# Nanobody design against a bacterial luciferase-like domain-containing protein

The target is a bacterial luciferase-like domain-containing protein, possibly just one domain of it.

Target sequence: MWVPVTGSKETIEWAGRHDIPITPGLLPIRGVREDIIRYYARCLAAHGHRLTPDHLIIQASAYVADSKAQAVKEAGPYLLYFNRTLFSHGNITEADLQRDAGYLSAGSYDYMRPENLPFVSGARERYRDMTMADVEREAEHWPYGTADEVTERLIEAADHAGASTVLINLNRGAMPHEQFVEQLRRFGAKVLPALQAHTVTRVPLA

Starting nanobody, numbered sequentially along the chain: QVQLVESGGGLVQAEGSLRLSCLVSGDTIEKHMVGWYRQAPGKQREFVARISSRGSIRYADSVRGRFTISKDNSKKTLYLQMGSLQPEDTAVYYCRLLKGGPYWGQGTQVTVSS

The two are predicted to dock like this:
């Protein structure tokens, strides 16, 4: 069992108390993820637990094609659709950080470094107004490309986070069924065996 | 057919050194991720070191500072220089080439006596 963590300290504290693995953050924003993991490590230690790679699950969007340029061309419109229509409504606003908002309480993010708070609060407008040029820029860092490029980037991401588990999203939304099934086949045949052979032995922030 | 053949394993005393080699035949190693993994008896195969397709190097924490990975693209050979060996380093060592999926060598035994 593991718990999705958007960043509120109440969720992190609960997971740390119960020795429950987490997925740190909705987005792969490095500074935000680091702050979550650092706080989670303190919560685990306060209850006699130790942070290990088995405590961490990272999420990645991946797409396998004949080249990175082709992967971005094929998957990019679906990523743009997701960001502009689906994901832009899930982020916390600046006002939410200043008051209770739904399940949040005042101070739920007081453990974070101040420079990371804008990435928690300010994303809604950025994702709503995202263009294909923005997708192309972000995709430079995502595991999009040939099977080997995807595998290499996922291994690097797992090592950087210290996570023993990666949740792979091959369809951000609206992808035709046959295209998605082909992605499952390519990923399972050419990427997954190399990922399963890789072991993460330490959490760098522990 | 791509084939990987490890060599250079053996028995060594603690604090000793060994150099492993992996010869790749049937393809190049330039612009491909290559690496070393190891498997101790009764354990899962674990990462040791890698060189990315762009040339960046990464080590497992357990070997950082003691092991050095290198390659010679013209000789199609991957190397692992192992220093300050400890009994915990005893394992079968495998090289791997990533090209449309993983290719593995047969492995070479390294045994470190206390």
């Amino acid at each position: 069992m593991w718990v999705p963590v958007t960043g509120s300290k109440e969720t992190i504290e609960w997971a740390g108390r119960h020795d429950i693995p987490i997925t740190p953050g909705l987005l792969p924003i490095r500074g935000v993820r680091e702050d979550i993991i650092r706080y989670y490590a303190r919560c685990l230690a306060a209850h006699g637990h130790r942070l290990t790679p088995d405590h961490l699950i990272i999420q990645a969007s991946a797409y396998v094609a004949d080249s990175k340029a082709q992967a971005v061309k094929e998957a990019g419109p679906y990523l743009l659709y997701f960001n502009r229509t689906l994901f832009s409504h899930g982020n916390i606003t600046e006002a939410d950080l200043q008051r209770d908002a739904g399940y949040l309480s005042a101070g739920s993010y007081d453990y974070m470094r101040p420079e990371n708070l804008p990435f928690v609060s300010g994303a809604r407008e950025r994702y709503r107004d995202m263009t294909m040029a923005d997708v192309e820029r972000e995709a430079e860092h995502w595991p999009y490309g040939t099977a080997d490029e995807v595998t290499e980037r996922l291994i690097e991401a797992a090592d950087h986070a210290g996570a023993s588990t990666v949740l792979i999203n091959l369809n951000r939304g609206a992808m035709p069924h046959e295209q998605f099934v082909e992605q499952l086949r390519r990923f399972g045949a050419k990427v997954l065996p190399a990922l399963q052979a890789h072991t993460v032995t330490r959490v760098p922030l522990a | 057919q791509v084939q990987l053949v490890e060599s250079g394993g053996g028995l060594v005393q603690a604090e000793g050194s060994l150099r492993l080699s992996c010869l790749v035949s049937g393809d190049t190693i330039e612009k491909h991720m290559v690496g070393w993994y190891r498997q101790a008896p009764g354990k899962q195969r674990e990462f040791v070191a890698r060189i990315s397709s762009r040339g960046s190097i990464r080590y497992a924490d357990s070997v950082r500072g003691r092991f050095t990975i290198s390659k010679d693209n013209s000789k199609k050979t991957l190397y692992l220089q192992m220093g300050s060996l400890q009994p915990e380093d005893t394992a079968v060592y495998y090289c791997r080439l990533l090209k449309g999926g993983p290719y593995w060598g047969q492995g070479t035994q390294v045994t470190v006596s206390s």

All structures and outcomes described here are model predictions, and none has been checked by experiment.

## Step 1: G101N

Replacing G101 in the nanobody's CDR3 with asparagine gives a variant that underperforms the starting design in silico. The glycine uses its backbone to hydrogen-bond to D148, on a target helix. With asparagine there is no reliable docking arrangement, so we cannot say what the new side chain touches. Glycine allows backbone angles and close approaches that other residues find difficult, and the loop may depend on that. The starting sequence remains the working design.

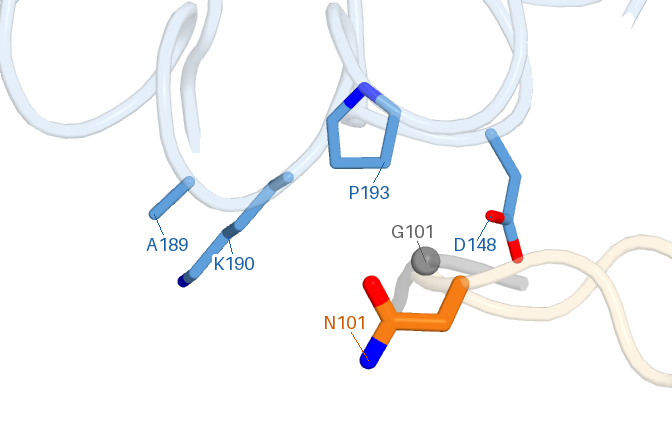
G101N near target D148, A189, K190 and P193, with the old side chain in gray, the new one in orange and target residues in blue, as in all the close-ups. Throughout, dashed lines are the polar contacts of just the one model drawn; only those that persist from model to model count as bonds in the text.

## Step 2: M33F

With M33F in CDR1, the modelled interaction gets stronger. Methionine lies against target E152, while phenylalanine keeps that contact and also reaches I155, a turn further along the helix. Covering this hydrophobic side chain with a ring may help in this setting, although the nanobody's R58 loses its hydrogen bond to the backbone of target D159. M33F joins the working design.

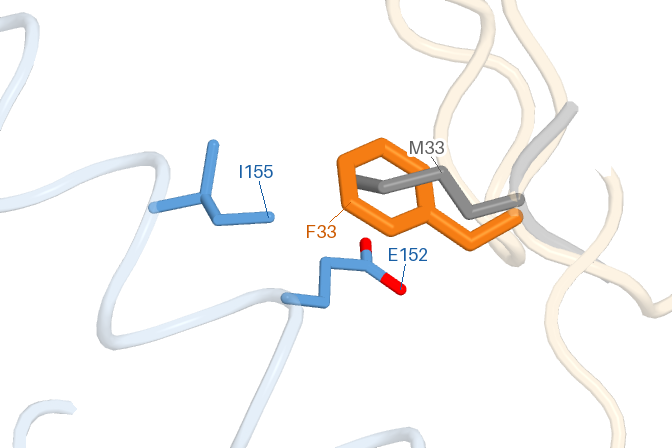
M33F beside target E152 and I155.

## Step 3: S52N and L98Y

The pairing of S52N in CDR2 with L98Y in CDR3 is expected to be a much weaker binder. S52 only grazes target E152 and E156, whereas L98 rests against target D148 and T151. Both replacements are larger, and tyrosine puts a rigid ring and a hydroxyl where an aliphatic side chain sat. Crowding is plausible, but the variant has no dependable placement and the two effects cannot be separated. Neither mutation is kept.

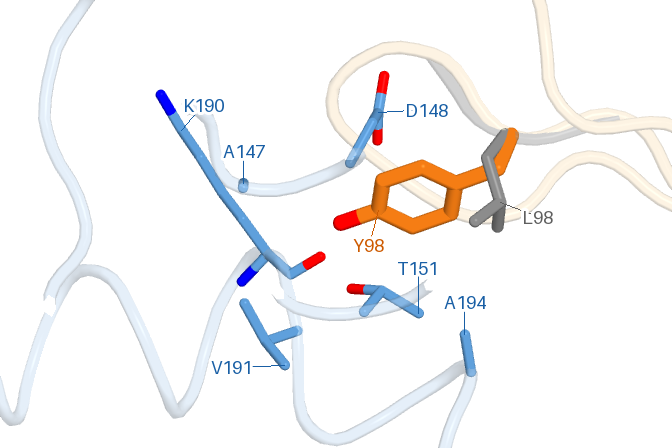
L98Y, overlaid on the earlier design's pose, near target D148, T151, K190 and A194.

## Step 4: G100V

G100V, in CDR3, underperforms the working design by a wide margin in silico. G100 makes a backbone hydrogen bond to target D148, and the valine variant does not settle into a clear binding mode. Valine branches right next to the main chain, so it may restrict the loop or hold it too far from the aspartate. The glycine stays.

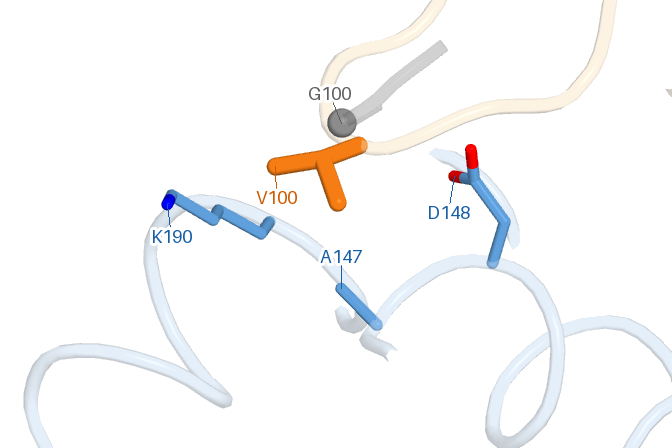
G100V, superimposed on the earlier design's pose, with target A147, D148 and K190.

## Step 5: F33P and R50V

When F33P in CDR1 is combined with R50V in CDR2, the modelled interaction gets much weaker. In the working design, F33 covers target E152 and I155, and R50 forms a salt bridge with target D159. Proline lacks the reach of the ring and constrains the backbone, while valine cannot pair with a carboxylate. Either could explain why no convincing complex emerges, and both are dropped.

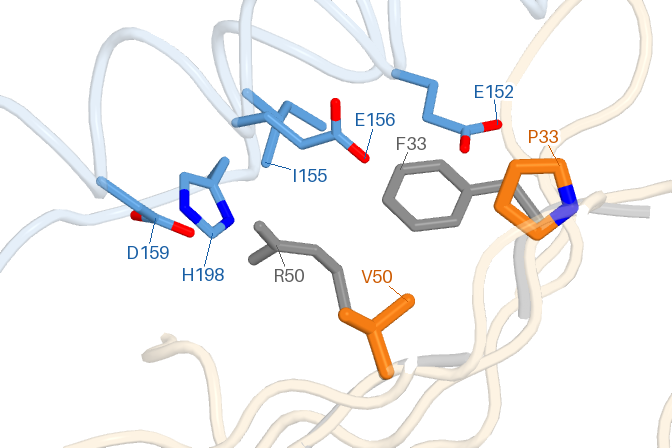
F33P and R50V, laid onto the earlier design's pose, with target E152, I155, E156, D159 and H198.

## Step 6: L98H

Histidine in place of the nanobody's L98 is predicted to give a far weaker binder. Leucine's fit against target D148 and T151 gives way to an uncertain placement. A flat, polar imidazole is probably a poor substitute for its branched, nonpolar surface, even beside polar target residues. This time position 98 changes alone, so the loss can be assigned to it, and leucine is retained.

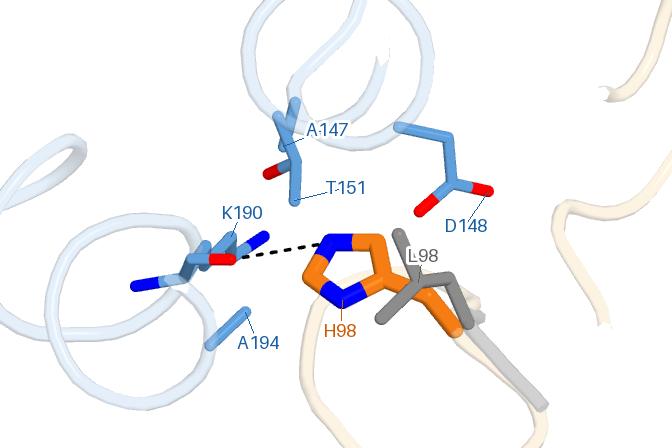
L98H among target A147, D148, T151, K190 and A194.

## Step 7: G101D

The CDR3 mutation G101D falls well short of the working design in silico. Glycine's backbone hydrogen bond to target D148 is again at stake, and the variant cannot be docked with any assurance. A carboxylate near D148 could be repelled, but neutral asparagine also underperforms here, so losing glycine is the more likely common cause. The mutation is discarded.

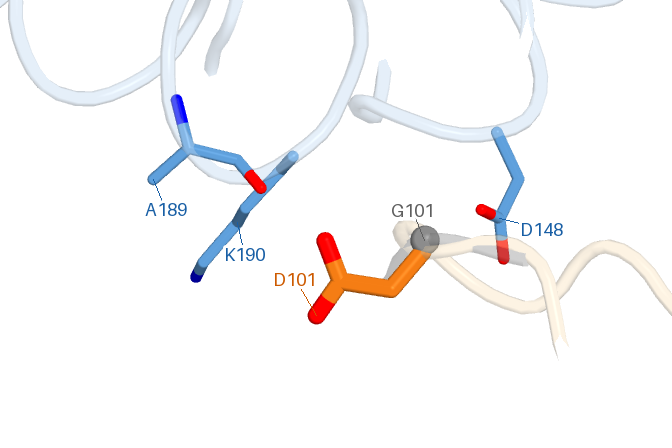
G101D, overlaid on the earlier design's pose, near target D148, A189 and K190.

## Step 8: G100R

With arginine at nanobody position 100, the modelled interaction weakens sharply. One might expect a positive charge to suit target D148, but the existing hydrogen bond comes from the glycine backbone, and the variant yields no trustworthy geometry that shows a salt bridge. Taken with G100V, this suggests that room or backbone freedom matters more than charge. G100 is kept.

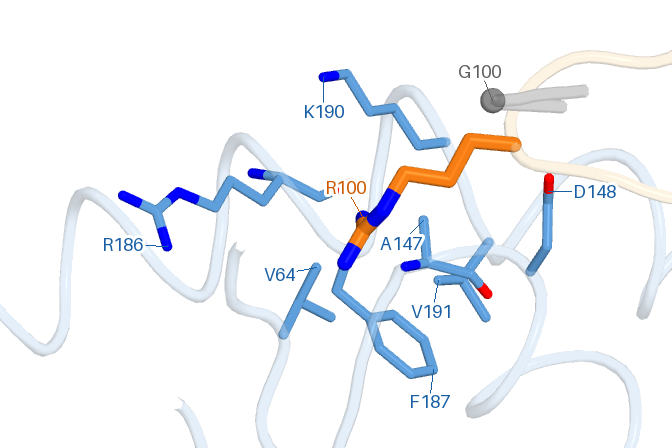
G100R, superimposed on the earlier design's pose, with target residues including A147, D148, R186 and K190.

## Step 9: R54S and R96W

Together, R54S in CDR2 and R96W in CDR3 outperform the working design in silico. R54 forms salt bridges with target E152 and E156, but also sits close to the like charge of target R153. Serine makes no persistent contact, giving up both the attraction and the repulsion. At position 96, arginine only brushes target I155, and tryptophan brushes I155 and A194.

Relief of the charge conflict may help, as may a nonpolar ring near those hydrophobic residues, though the tryptophan's contacts are too light to explain much. This step cannot divide the credit. Both mutations are carried forward.

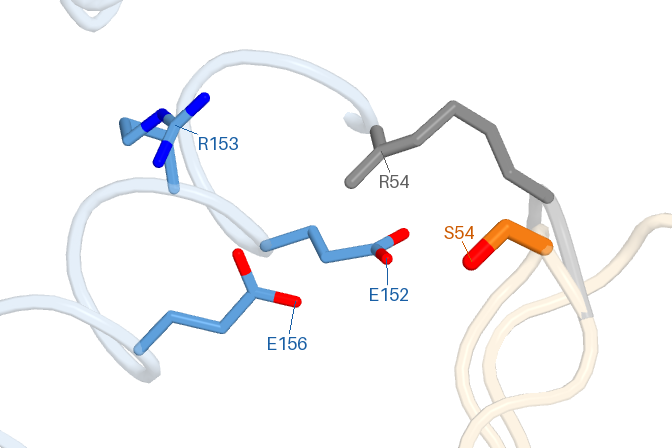
R54S facing target E152, R153 and E156.

## Step 10: P102F

P102F, in CDR3, is expected to make a much weaker binder. The proline nestles against P193 and A194 on a second target helix, whereas the phenylalanine variant has no well-defined position on the target. Both residues are nonpolar, so the difference probably lies in proline's compact shape or its restraint of the loop backbone. The working design is unchanged.

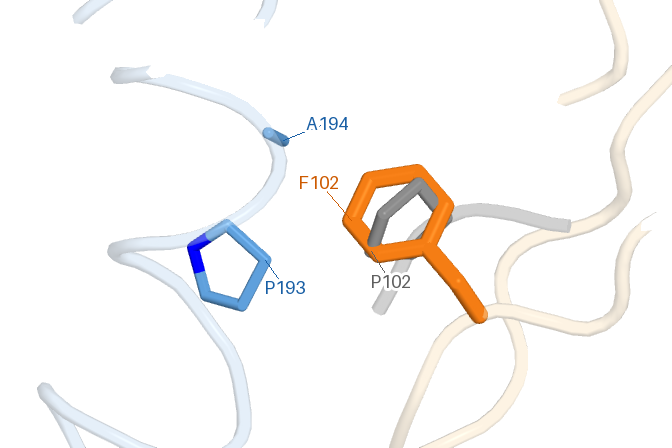
P102F next to target P193 and A194.

## Step 11: S52Y

Tyrosine at CDR2 position 52 underperforms heavily in silico. Where serine hardly meets target E152 and E156, tyrosine lies against both and hydrogen-bonds to target D159. The nanobody's R50 also gains a hydrogen bond to target H198. These contacts look favorable and do not explain the result, a reminder that a busier interface need not be a better one. Serine stays.

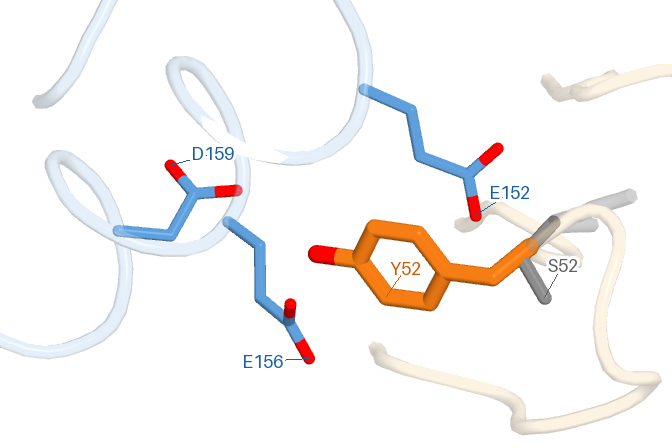
S52Y alongside target E152, E156 and D159.

## Step 12: P102L

The modelled interaction becomes far weaker with P102L in CDR3. Proline's contact with target P193 and A194 is replaced by an unresolved binding mode. Leucine is smaller and more adaptable than phenylalanine, yet it does not substitute either, which supports the idea that the proline ring itself matters. The mutation is not adopted.

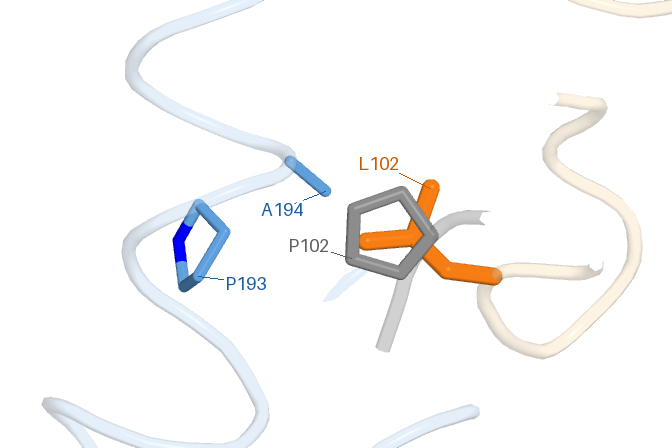
P102L beside target P193 and A194.

## Step 13: G100R

G100R is tried again, now with S54 and W96 in the nanobody, and the variant is predicted to be a much weaker binder. As before, glycine offers a backbone hydrogen bond to target D148, and arginine leaves the docking uncertain. The same outcome on two backgrounds points to a local requirement of the loop, which keeps its glycine.

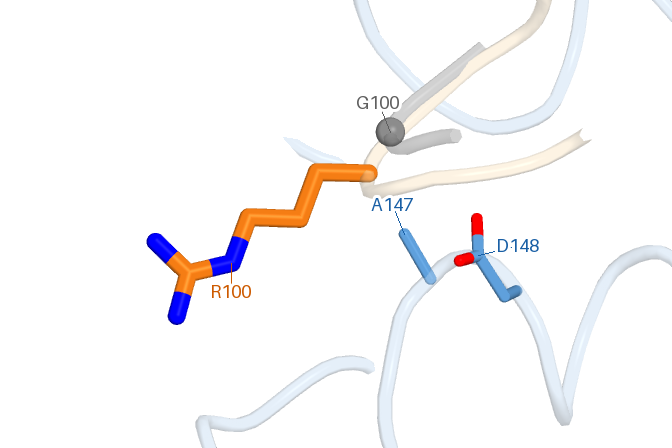
G100R near target A147 and D148.

## Step 14: S52Q and P102R

Combining S52Q in CDR2 with P102R in CDR3 greatly weakens the modelled interaction. Glutamine lengthens a residue that only skims target E152 and E156. Arginine puts a long, charged chain where proline meets the nonpolar P193 and A194 of the target. No reliable complex is available to show what either does, and since single substitutions at both positions have already fared badly, either may contribute. Both are set aside.

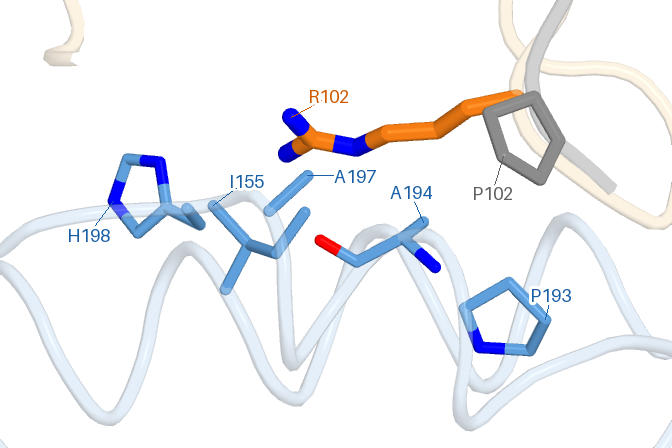
P102R, laid onto the earlier design's pose, with target I155, P193, A194, A197 and H198.

## Step 15: G101Y

In silico, G101Y in CDR3 substantially underperforms the working design. On this background, G101 makes only glancing contact with target D148 and K190, and tyrosine makes similarly faint contact with D148 and A189. So small a shift does not account for the loss. With amide, acidic and aromatic replacements all underperforming, the likeliest inference is that the loop needs glycine's flexibility or small size. G101 remains.

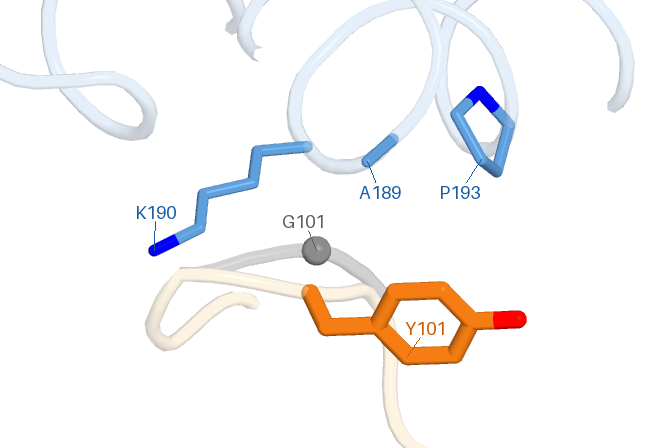
G101Y near target A189, K190 and P193.

## Step 16: F33M

Returning CDR1 position 33 to methionine, F33M, gives what is expected to be a stronger binder. Methionine keeps the contact with target E152 and gives up phenylalanine's contact with I155, so the contacts alone do not explain the gain.

The opposite exchange was favored in step 2, but the nanobody has since acquired S54 and W96. Because W96 also approaches target I155, a flexible methionine may now fit better than another ring, though that is conjecture. The preference here seems to depend on the surrounding sequence. M33 goes into the working design.

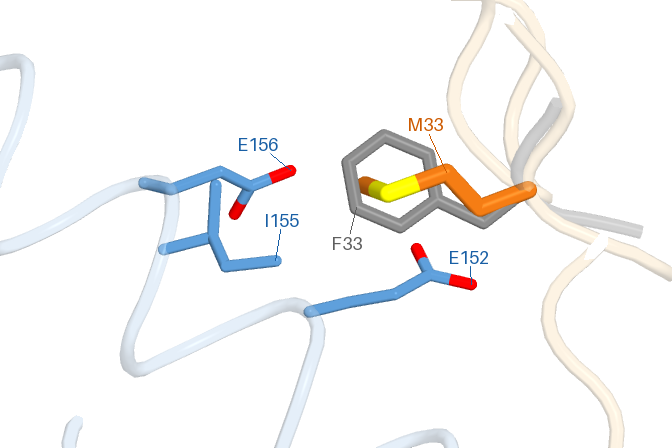
F33M with target E152, I155 and E156.

## Step 17: S54R and P102F

With S54R in CDR2 and P102F in CDR3, the modelled interaction gets much weaker. Serine has no lasting target contact, and the restored arginine sits near target R153 without recovering its salt bridges. Phenylalanine touches target A194 and A197, where proline touches P193 and A194.

The framework is affected too. The nanobody's Y37 and F47 no longer lie against target H198, and F47 loses its backbone hydrogen bond to target T199. Both charge repulsion and a shifted fit could contribute, and neither mutation is retained.

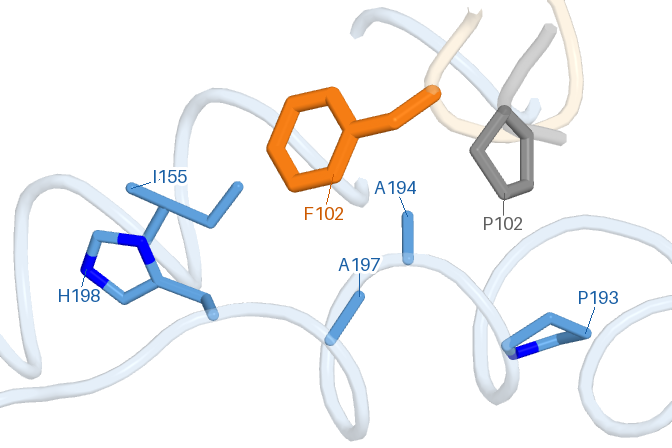
P102F among target I155, P193, A194, A197 and H198.

## Step 18: P102F

On its own, P102F in CDR3 also underperforms in silico, though less severely than with S54R. The ring again trades target P193 for A197 while keeping A194. In the framework, Y37 stops resting against target H198, and the backbone hydrogen bond to target T199 passes from F47 to R45. This suggests that the larger residue alters how the nanobody sits.

This variant differs from the previous one only at position 54, so arginine there appears to carry its own cost, at least alongside F102. The working design keeps its proline.

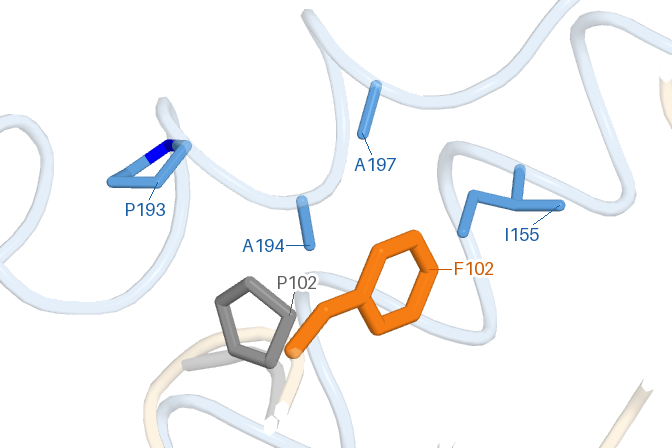
P102F against target I155, P193, A194 and A197.

## The final design

The best design is the one from step 16. It differs from the start only by R54S and R96W, since position 33 has returned to methionine. It far outperforms the starting nanobody in silico, and its predicted interface is of moderate confidence.

Final sequence: QVQLVESGGGLVQAEGSLRLSCLVSGDTIEKHMVGWYRQAPGKQREFVARISSSGSIRYADSVRGRFTISKDNSKKTLYLQMGSLQPEDTAVYYCWLLKGGPYWGQGTQVTVSS

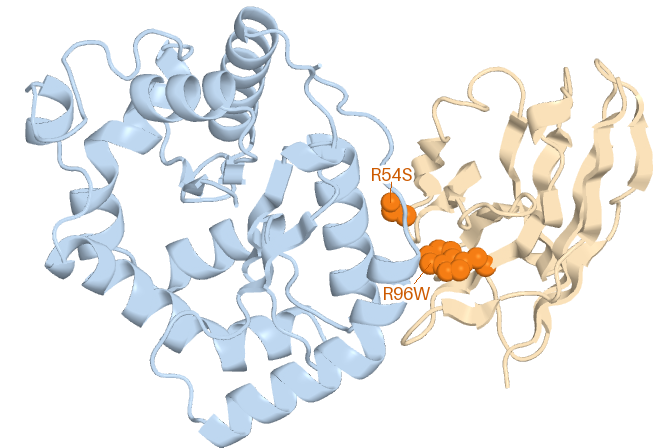
The final complex, with the target in pale blue, the nanobody in pale orange and the side chains changed by R54S and R96W as orange spheres.

## What this target wants from a binder

The predictions favor a binder that spans two helices and the loop after the second. Along the target's acidic D148 to D159 helix, they favor the nanobody's R50 and R58 as salt-bridge partners for D159, the small polar S53 for hydrogen bonds to E152, and aliphatic L98 against D148 and T151. Position 33 suits a hydrophobic side chain against E152, with methionine preferred once S54 and W96 are present.

In CDR3, the predictions favor keeping G100, G101 and P102. In the final model the glycines hydrogen-bond through their backbones to target D148 and K190 respectively, and the proline fits against target P193 and A194. The framework completes the interface, with aromatic W104 on target A197, aromatic Y37 and F47 on target H198, the F47 backbone bonded to target T199, and acidic D61 paired with target R202.

Serine at nanobody position 54 and tryptophan at 96 are favored as a pair, although tryptophan's own contribution is unknown. The modelled results argue against arginine at 54 near target R153, extra bulk at 52, polar rings at 98, and replacing either CDR3 glycine or the proline that follows them.